# Fitting a Helical Minibinder to Holo-[acyl-carrier-protein] Synthase

A lone cysteine, the only one in the chain, lay among the β-strands of our site, with valine, methionine, serine and histidine for neighbours. The target was holo-[acyl-carrier-protein] synthase from Nitrospirota, and the binder was a small protein of three helices. Nothing here was measured in an experiment; every structure and every effect on binding was a computational prediction.

Target sequence: MIYGIGVDIVEIDRIRDAVDRWGERFLRRVFTEHEIAYSYKKKEPYLPLSVRFAAKEAFIKAISAEIHLAMNEIEVINREGGQPFIEVKGRLKTFFEERSIRRVHLSMSHERKYGMACVVVEK

Starting binder: NPPSPEAFEPYPPEEVEKVLQKVAEYRKEARKRIPAPSAKEQYKLILEIALALLKDPGYDYKAAVEKRMRELQ

A model of the two together, with the target as the first chain:
Amino acid sequence: MIYGIGVDIVEIDRIRDAVDRWGERFLRRVFTEHEIAYSYKKKEPYLPLSVRFAAKEAFIKAISAEIHLAMNEIEVINREGGQPFIEVKGRLKTFFEERSIRRVHLSMSHERKYGMACVVVEK
Amino acid sequence: NPPSPEAFEPYPPEEVEKVLQKVAEYRKEARKRIPAPSAKEQYKLILEIALALLKDPGYDYKAAVEKRMRELQ
């Protein structure tokens, strides 16, 4: 069964502009340390930042208003040879157990101007 | 307004994800020729067209994406 669905599309320039204006304050409010480190190893750090931003927004849409999460409480993990996934720990893990949520399906992609993500939450 | 999560409940989660991805990827292709509408409108059209494709596997989702994007200019 499906608990929720979310899709988000974000302009890469919006993320670049936020970093240019707010710097570390924006980065640490939105992203985890691992996500920042991962993104800044890339030649174009705003691409991985943008798809992670979209993934977090899509995830929030998929779980609705039933739990309040800060953006940096949602962590996107990239694995060697595997699809990216959202880490489920802490109070998010408790929330999933209480709702019998079994799985989060995550897809991320980008084009020249946009990052996008689709999330399906299964119960 | 976009379809609620309950509208997708009859379908397997893996199929819903595959169909959502298919529609979103074609929107990315269509954007090369048709200016993108707002993020909110893109979210709505992806969900609406994905639901139609789930209901009818022969649904011409590509034509639907292009039509919706042109209408939202």
């Amino acid at each position: 069964m499906i608990y929720g669905i979310g899709v988000d599309i974000v302009e890469i320039d919006r993320i670049r502009d936020a970093v240019d204006r707010w710097g570390e304050r924006f980065l640490r409010r939105v992203f985890t340390e691992h996500e920042i480190a991962y993104s800044y190893k890339k030649k174009e750090p705003y691409l991985p930042l943008s798809v992670r931003f979209a993934a977090k927004e899509a995830f929030i849409k998929a779980i609705s208003a039933e739990i309040h999460l800060a953006m940096n409480e949602i962590e996107v993990i990239n694995r060697e040879g595997g699809q990216p996934f959202i880490e489920v720990k802490g109070r998010l893990k408790t929330f999933f157990e209480e709702r019998s949520i079994r799985r989060v399906h995550l897809s991320m992609s980008h084009e020249r101007k946009y990052g996008m993500a689709c999330v399906v939450v299964e119960k | 307004n976009p379809p609620s999560p309950e509208a997708f409940e009859p379908y397997p989660p893996e199929e819903v994800e595959k169909v959502l991805q298919k529609v979103a990827e074609y929107r990315k292709e269509a954007r090369k020729r048709i200016p993108a509408p707002s993020a909110k409108e893109q979210y709505k059209l992806i969900l609406e067209i994905a639901l139609a494709l789930l209901k009818d596997p022969g649904y011409d989702y590509k034509a639907a994406v292009e039509k919706r994007m042109r209408e939202l200019q």

Let's take the variants in order. Each was made from the best design so far, the parent sequence, and compared with it. All mutations were in the binder.

## 1. F8V/E14Q/R27L

We begin with three mutations at once. In helix 1, F8 rested on target I5. In helix 2, E14 formed a salt bridge with target R103, while R27 touched target I9 and paired with E111.

The variant ranked worse and could not be placed reliably on the target. Shrinking an aromatic side chain while removing two charge pairs may have cost too much.

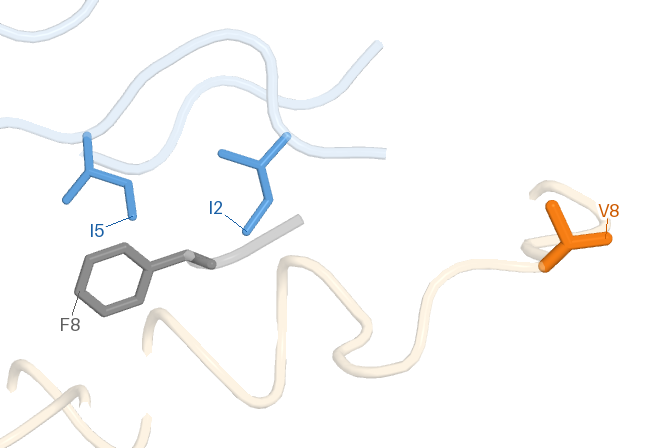
F8V near target I2 and I5, overlaid on the parent's pose, with the old side chain gray, the new one orange and target residues blue. Throughout, dashed lines are the polar contacts of just the one model drawn; some don't hold up in repeat predictions, and the text doesn't count them.

## 2. E9F

E9, in helix 1, only grazed target M1.

Phenylalanine there was expected to hurt. No dependable pose emerged, so the contacts offered no explanation, though a largely exposed position might suit a charge better than an oily ring.

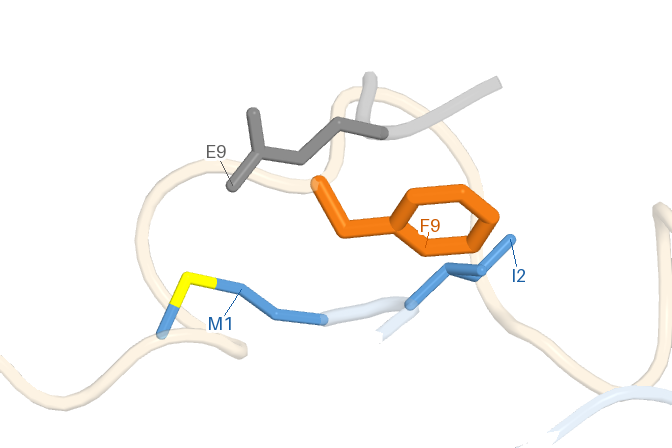
E9F beside target M1 and I2, overlaid on the parent's pose.

## 3. P13A/R27L

Both positions lay in helix 2. P13 leaned on target I2 and E122, and R27 met target I9 and E111.

This pair ranked far better and became the parent sequence. A13 settled against target H105 and E122, while L27 just brushed I9. Binder L20 reached target I5, and binder Y43 hydrogen-bonded to its backbone, although the salt bridges from binder positions 14 and 27 were gone. Perhaps the helices sat more snugly on the strands, but we can't credit either mutation alone.

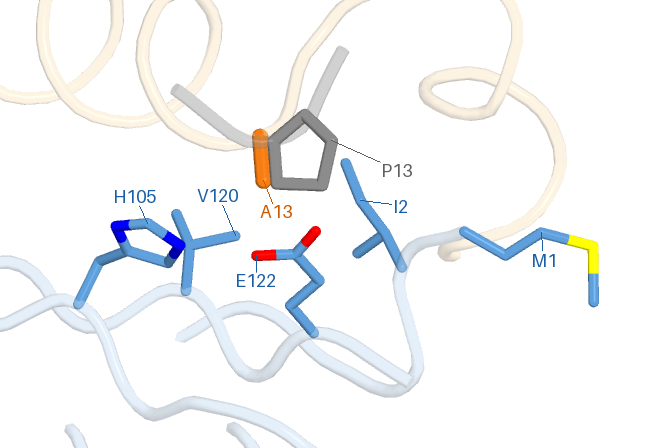
P13A among target M1, I2, H105, V120 and E122.

## 4. V16L/R31M

Early in helix 2, V16 touched target I2. Farther along, R31 lay across target I9 and Y114.

The ranking was far worse, with no trustworthy pose. Leucine may have fitted poorly in valine's place, or arginine's polar tip may have mattered.

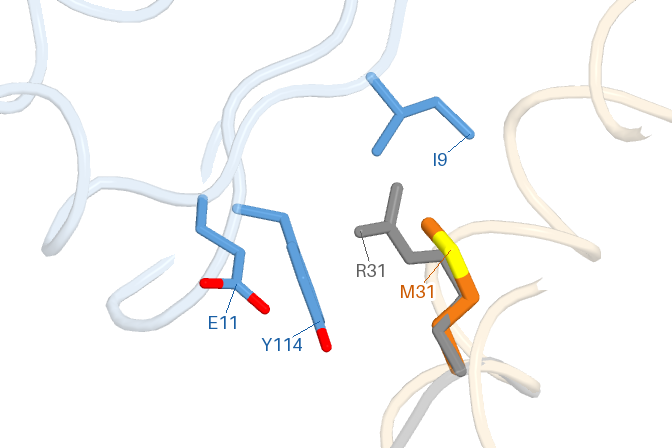
R31M near target I9, E11 and Y114, overlaid on the parent's pose.

## 5. V16Y/R31V

Here the valine on target I2 became aromatic, and the arginine over target I9 and Y114 became short and branched.

This variant also ranked far worse, and its placement was uncertain. Like the previous one, it enlarged residue 16 and removed the charge at 31, so either change could have been responsible.

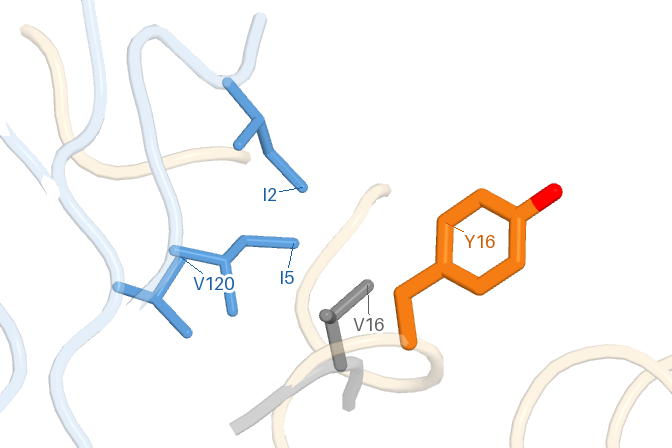
V16Y near target I2, I5 and V120, overlaid on the parent's pose.

## 6. E25W/R31W

Now consider two tryptophans in helix 2. E25 had hydrogen-bonded to target S109 and touched M116, while R31 had covered target I9 and Y114.

Together they were expected to hurt. W25 contacted target H110, E111 and M116, and W31 kept arginine's partners. The added bulk apparently did not make up for the lost polar groups, including the one bonded to the serine.

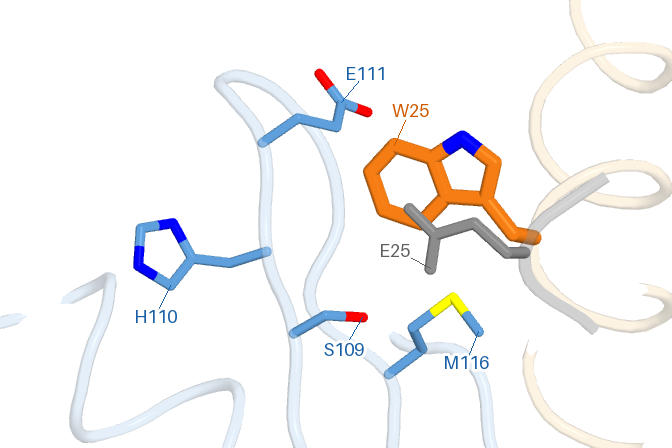
E25W with target S109, H110, E111 and M116.

## 7. E14Q/V16T

These helix 2 mutations changed chemistry while roughly preserving shape. E14 made only glancing contact with target H105, and V16 sat on target I2.

The result ranked far worse, and the binder adopted a different pose. Q14 had no lasting partner, and T16 merely skimmed target I9. A hydroxyl in a hydrophobic contact was one plausible cause, and the missing charge was another.

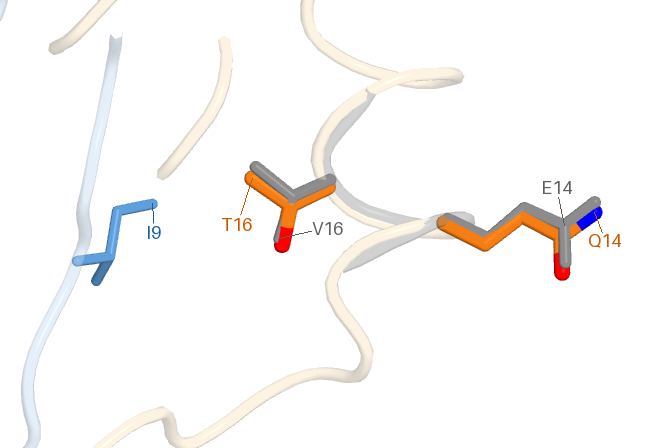
V16T/E14Q with target I9, the parent binder overlaid on the new pose.

## 8. E17V

E17, in helix 2, lay against target H105 and V120 and hydrogen-bonded to S107.

Valine ranked better, giving us a new parent sequence. It kept target H105 and V120 and added our cysteine, C118. Nearby, binder V16 reached target V120, and binder E14 regained its salt bridge with target R103. Taking a charge out of this largely nonpolar patch was probably worth more than the hydrogen bond.

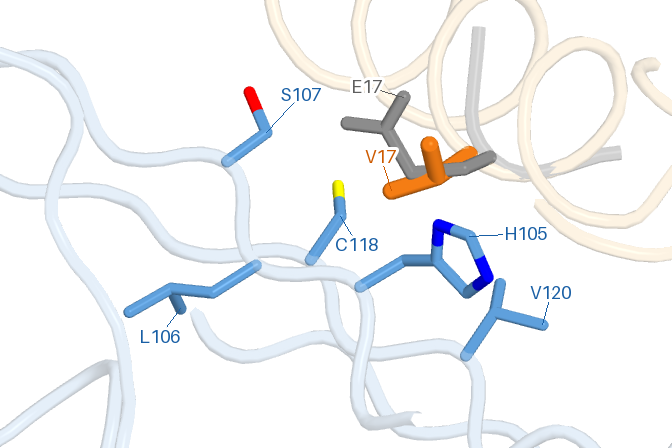
E17V among target H105, L106, S107, C118 and V120.

## 9. V17A

What about trimming that valine, which spanned target H105, C118 and V120?

The ranking hardly moved, and the parent sequence kept V17. A17 retained only target V120, and some neighbouring contacts disappeared. That suggested the earlier gain owed more to removing glutamate than to valine's particular fit.

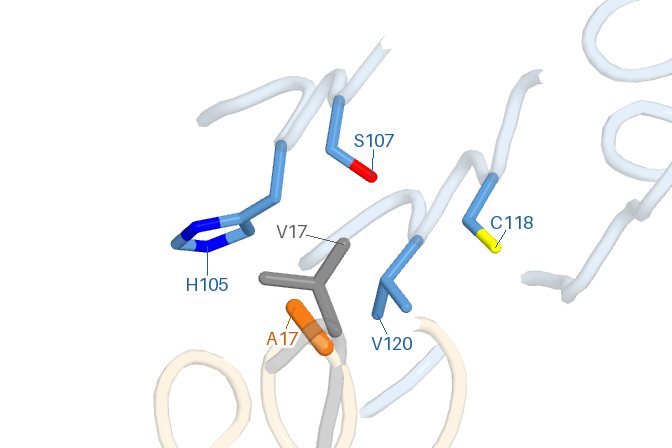
V17A with target H105, S107, C118 and V120.

## 10. A13Q/K28N/I46F

In helix 2, A13 met target H105 and E122, while K28 formed a salt bridge with target E111 and lay along Y114 and M116. In helix 3, I46 touched target V7.

The combination was expected to hurt badly, and no convincing pose was found. Crowding at 13 or 46, or the shorter reach of asparagine at 28, could each have contributed.

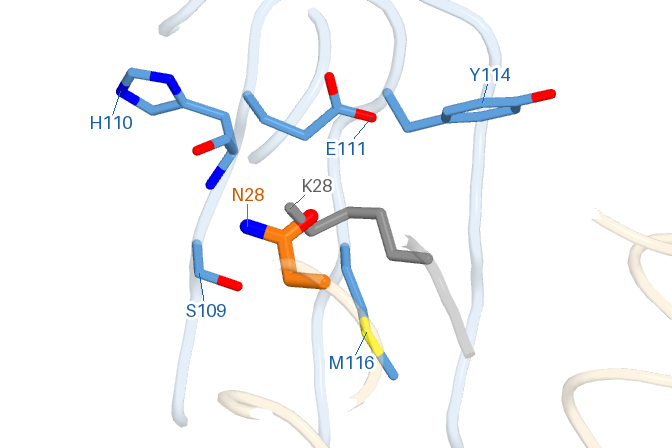
K28N near target S109, H110, E111, Y114 and M116.

## 11. E15K/E25D/K28I

All three sat in helix 2. E15 had no regular partner, E25 engaged target S109 and M116, and K28 paired with target E111 while touching Y114 and M116.

This set ranked better and was carried forward as the parent sequence. K15 stayed free of the target, D25 kept the hydrogen bond to target S109, and I28 nestled among target I9, E111, Y114 and M116. Binder Q21 also gained packing against target S109 and C118. A branched hydrophobe plausibly suited the mostly nonpolar surroundings of position 28, though its contribution was not isolated.

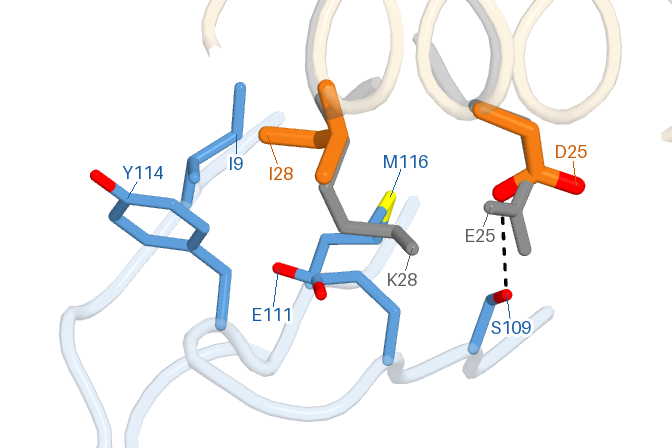
K28I/E25D with target I9, S109, E111, Y114 and M116.

## 12. I28K/Y43S

Next, lysine replaced the isoleucine among target I9, E111, Y114 and M116. In helix 3, serine replaced Y43, which covered target G6 and V7 and hydrogen-bonded to the backbone of I5.

The pair ranked worse. K28 touched only target E111, and S43 only target V7. Thinner packing at both positions and the lost backbone bond were the likely costs.

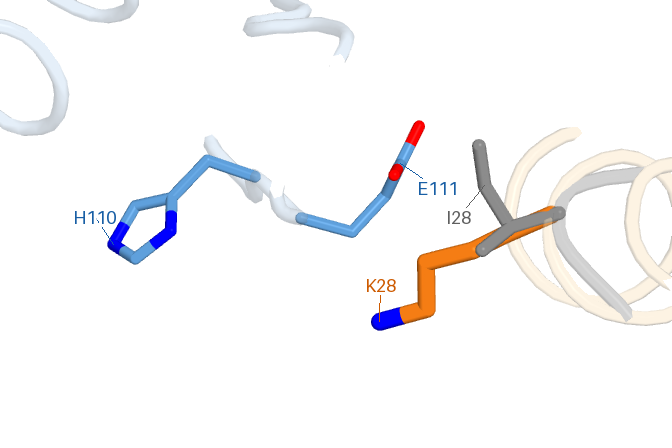
I28K with target H110 and E111, the parent binder overlaid on the new pose.

## 13. V17F/L20I

These residues sat a turn apart in helix 2. Both touched target C118, with V17 also on target H105 and V120.

The mutations were expected to hurt. Yet F17 added target L106 and S107, and I20 added target I5, so more contacts did not mean a better design. The ring may have displaced its neighbours, since binder A13 lost target H105 and binder V16 lost target V120, but L20I could have shared the blame.

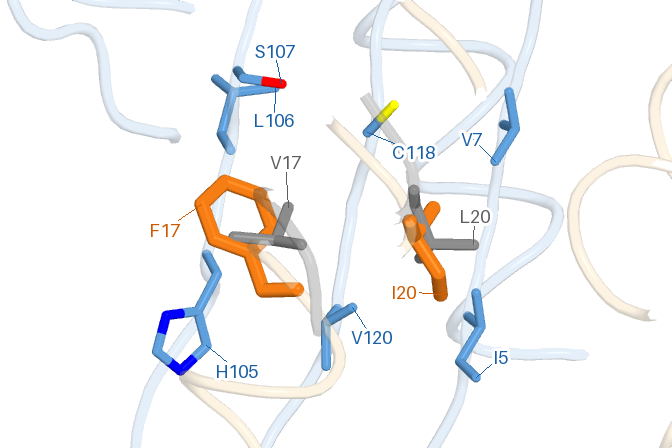
V17F/L20I among target I5, H105, L106, S107, C118 and V120.

## 14. P5A

Back in helix 1, P5 rested on target I2 and G4.

Alanine ranked about the same, so the parent sequence stood. A5 kept only target G4, suggesting that the proline ring contributed little.

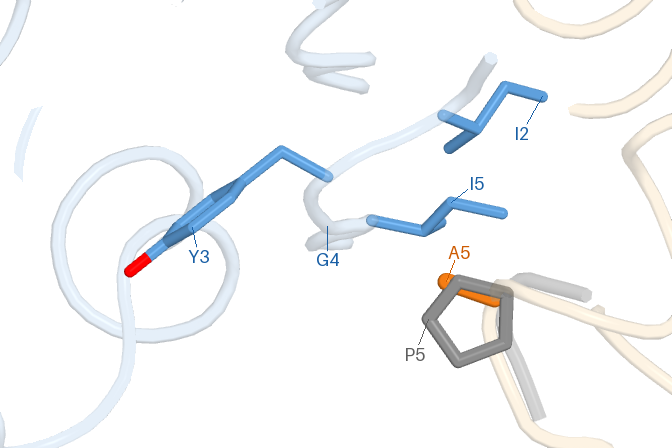
P5A beside target I2, Y3, G4 and I5.

## 15. I28F/R31M/I46L

In helix 2, I28 sat among target I9, E111, Y114 and M116, and R31 now both touched and hydrogen-bonded to target Y114. Helix 3's I46 lay on target V7.

This variant ranked far worse. F28 and L46 kept the same partners, while M31 stayed on the tyrosine without the hydrogen bond. Those modest changes did not fully explain the drop; altered shape or the loss of arginine may have mattered.

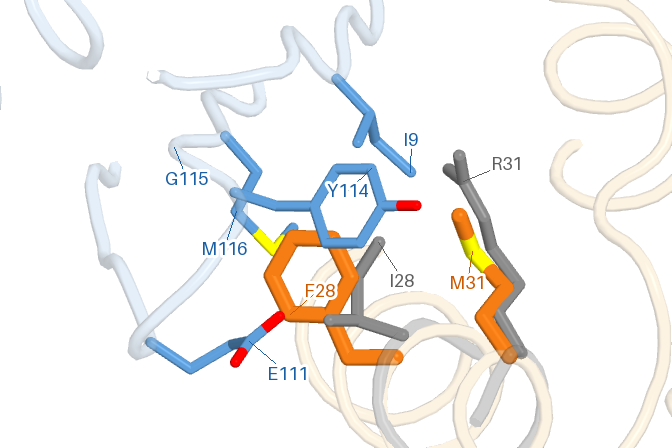
I28F/R31M with target I9, E111, Y114, G115 and M116.

## 16. Y43L

Helix 3's Y43 lay over target G6 and V7 and hydrogen-bonded to the backbone of I5.

Leucine was expected to hurt, and it retained only target V7. Glycine leaves a strand's backbone open, so a flat ring tipped with a hydroxyl probably suited this spot better than leucine or the serine we saw earlier.

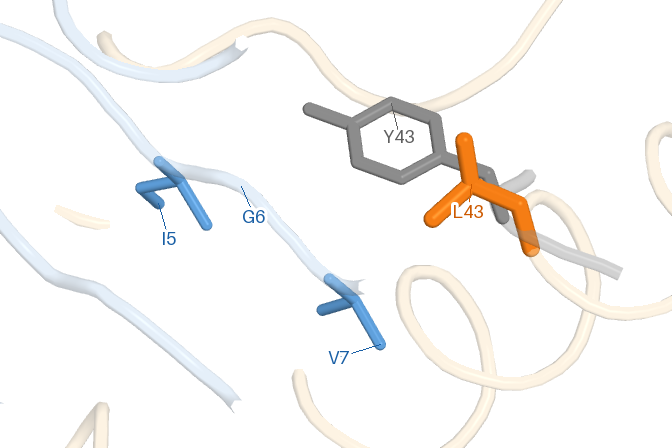
Y43L against target I5, G6 and V7.

## What this target wants

The best design was variant 11, carrying P13A/E15K/E17V/E25D/R27L/K28I. It ranked far better than the start, and its interface was predicted with confidence.

Final binder: NPPSPEAFEPYPAEKVVKVLQKVADYLIEARKRIPAPSAKEQYKLILEIALALLKDPGYDYKAAVEKRMRELQ

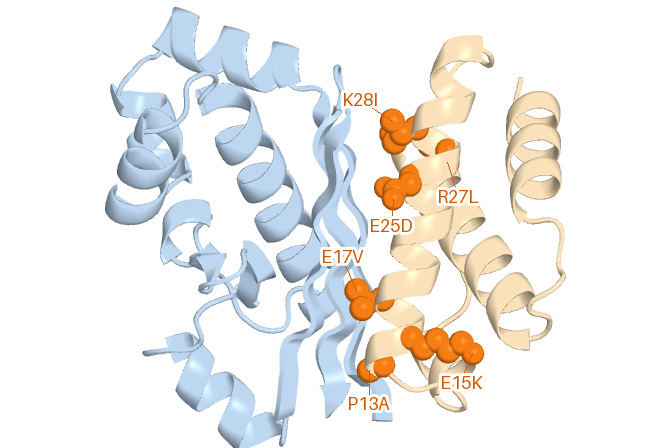
The final complex, with the target pale blue, the binder pale orange and side chains that differ from the start as orange spheres.

So what should we take away? The predictions favored compact, nonpolar side chains along binder helix 2: alanine at 13 against target H105 and E122, valine at 16, and valine or alanine at 17 near target V120. Leucine at 20 covered target C118, and isoleucine at 28 fitted among target I9, Y114 and M116. Of these positions, only 17 was tested alone.

The favored design also kept polar groups where they had partners: binder Q21 with target S107, D25 with target S109, and R31 with target Y114. On helix 3, the predictions preferred tyrosine at 43 for the open target backbone, while the binder's hydrophobic F8, I46 and L47 covered target I5 and V7.

They disfavored glutamate at binder position 17, phenylalanine at 9 and leucine at 43. Every variant that replaced V16 or R31, or brought in a new aromatic ring, also ranked worse, although most of those changes came with other mutations.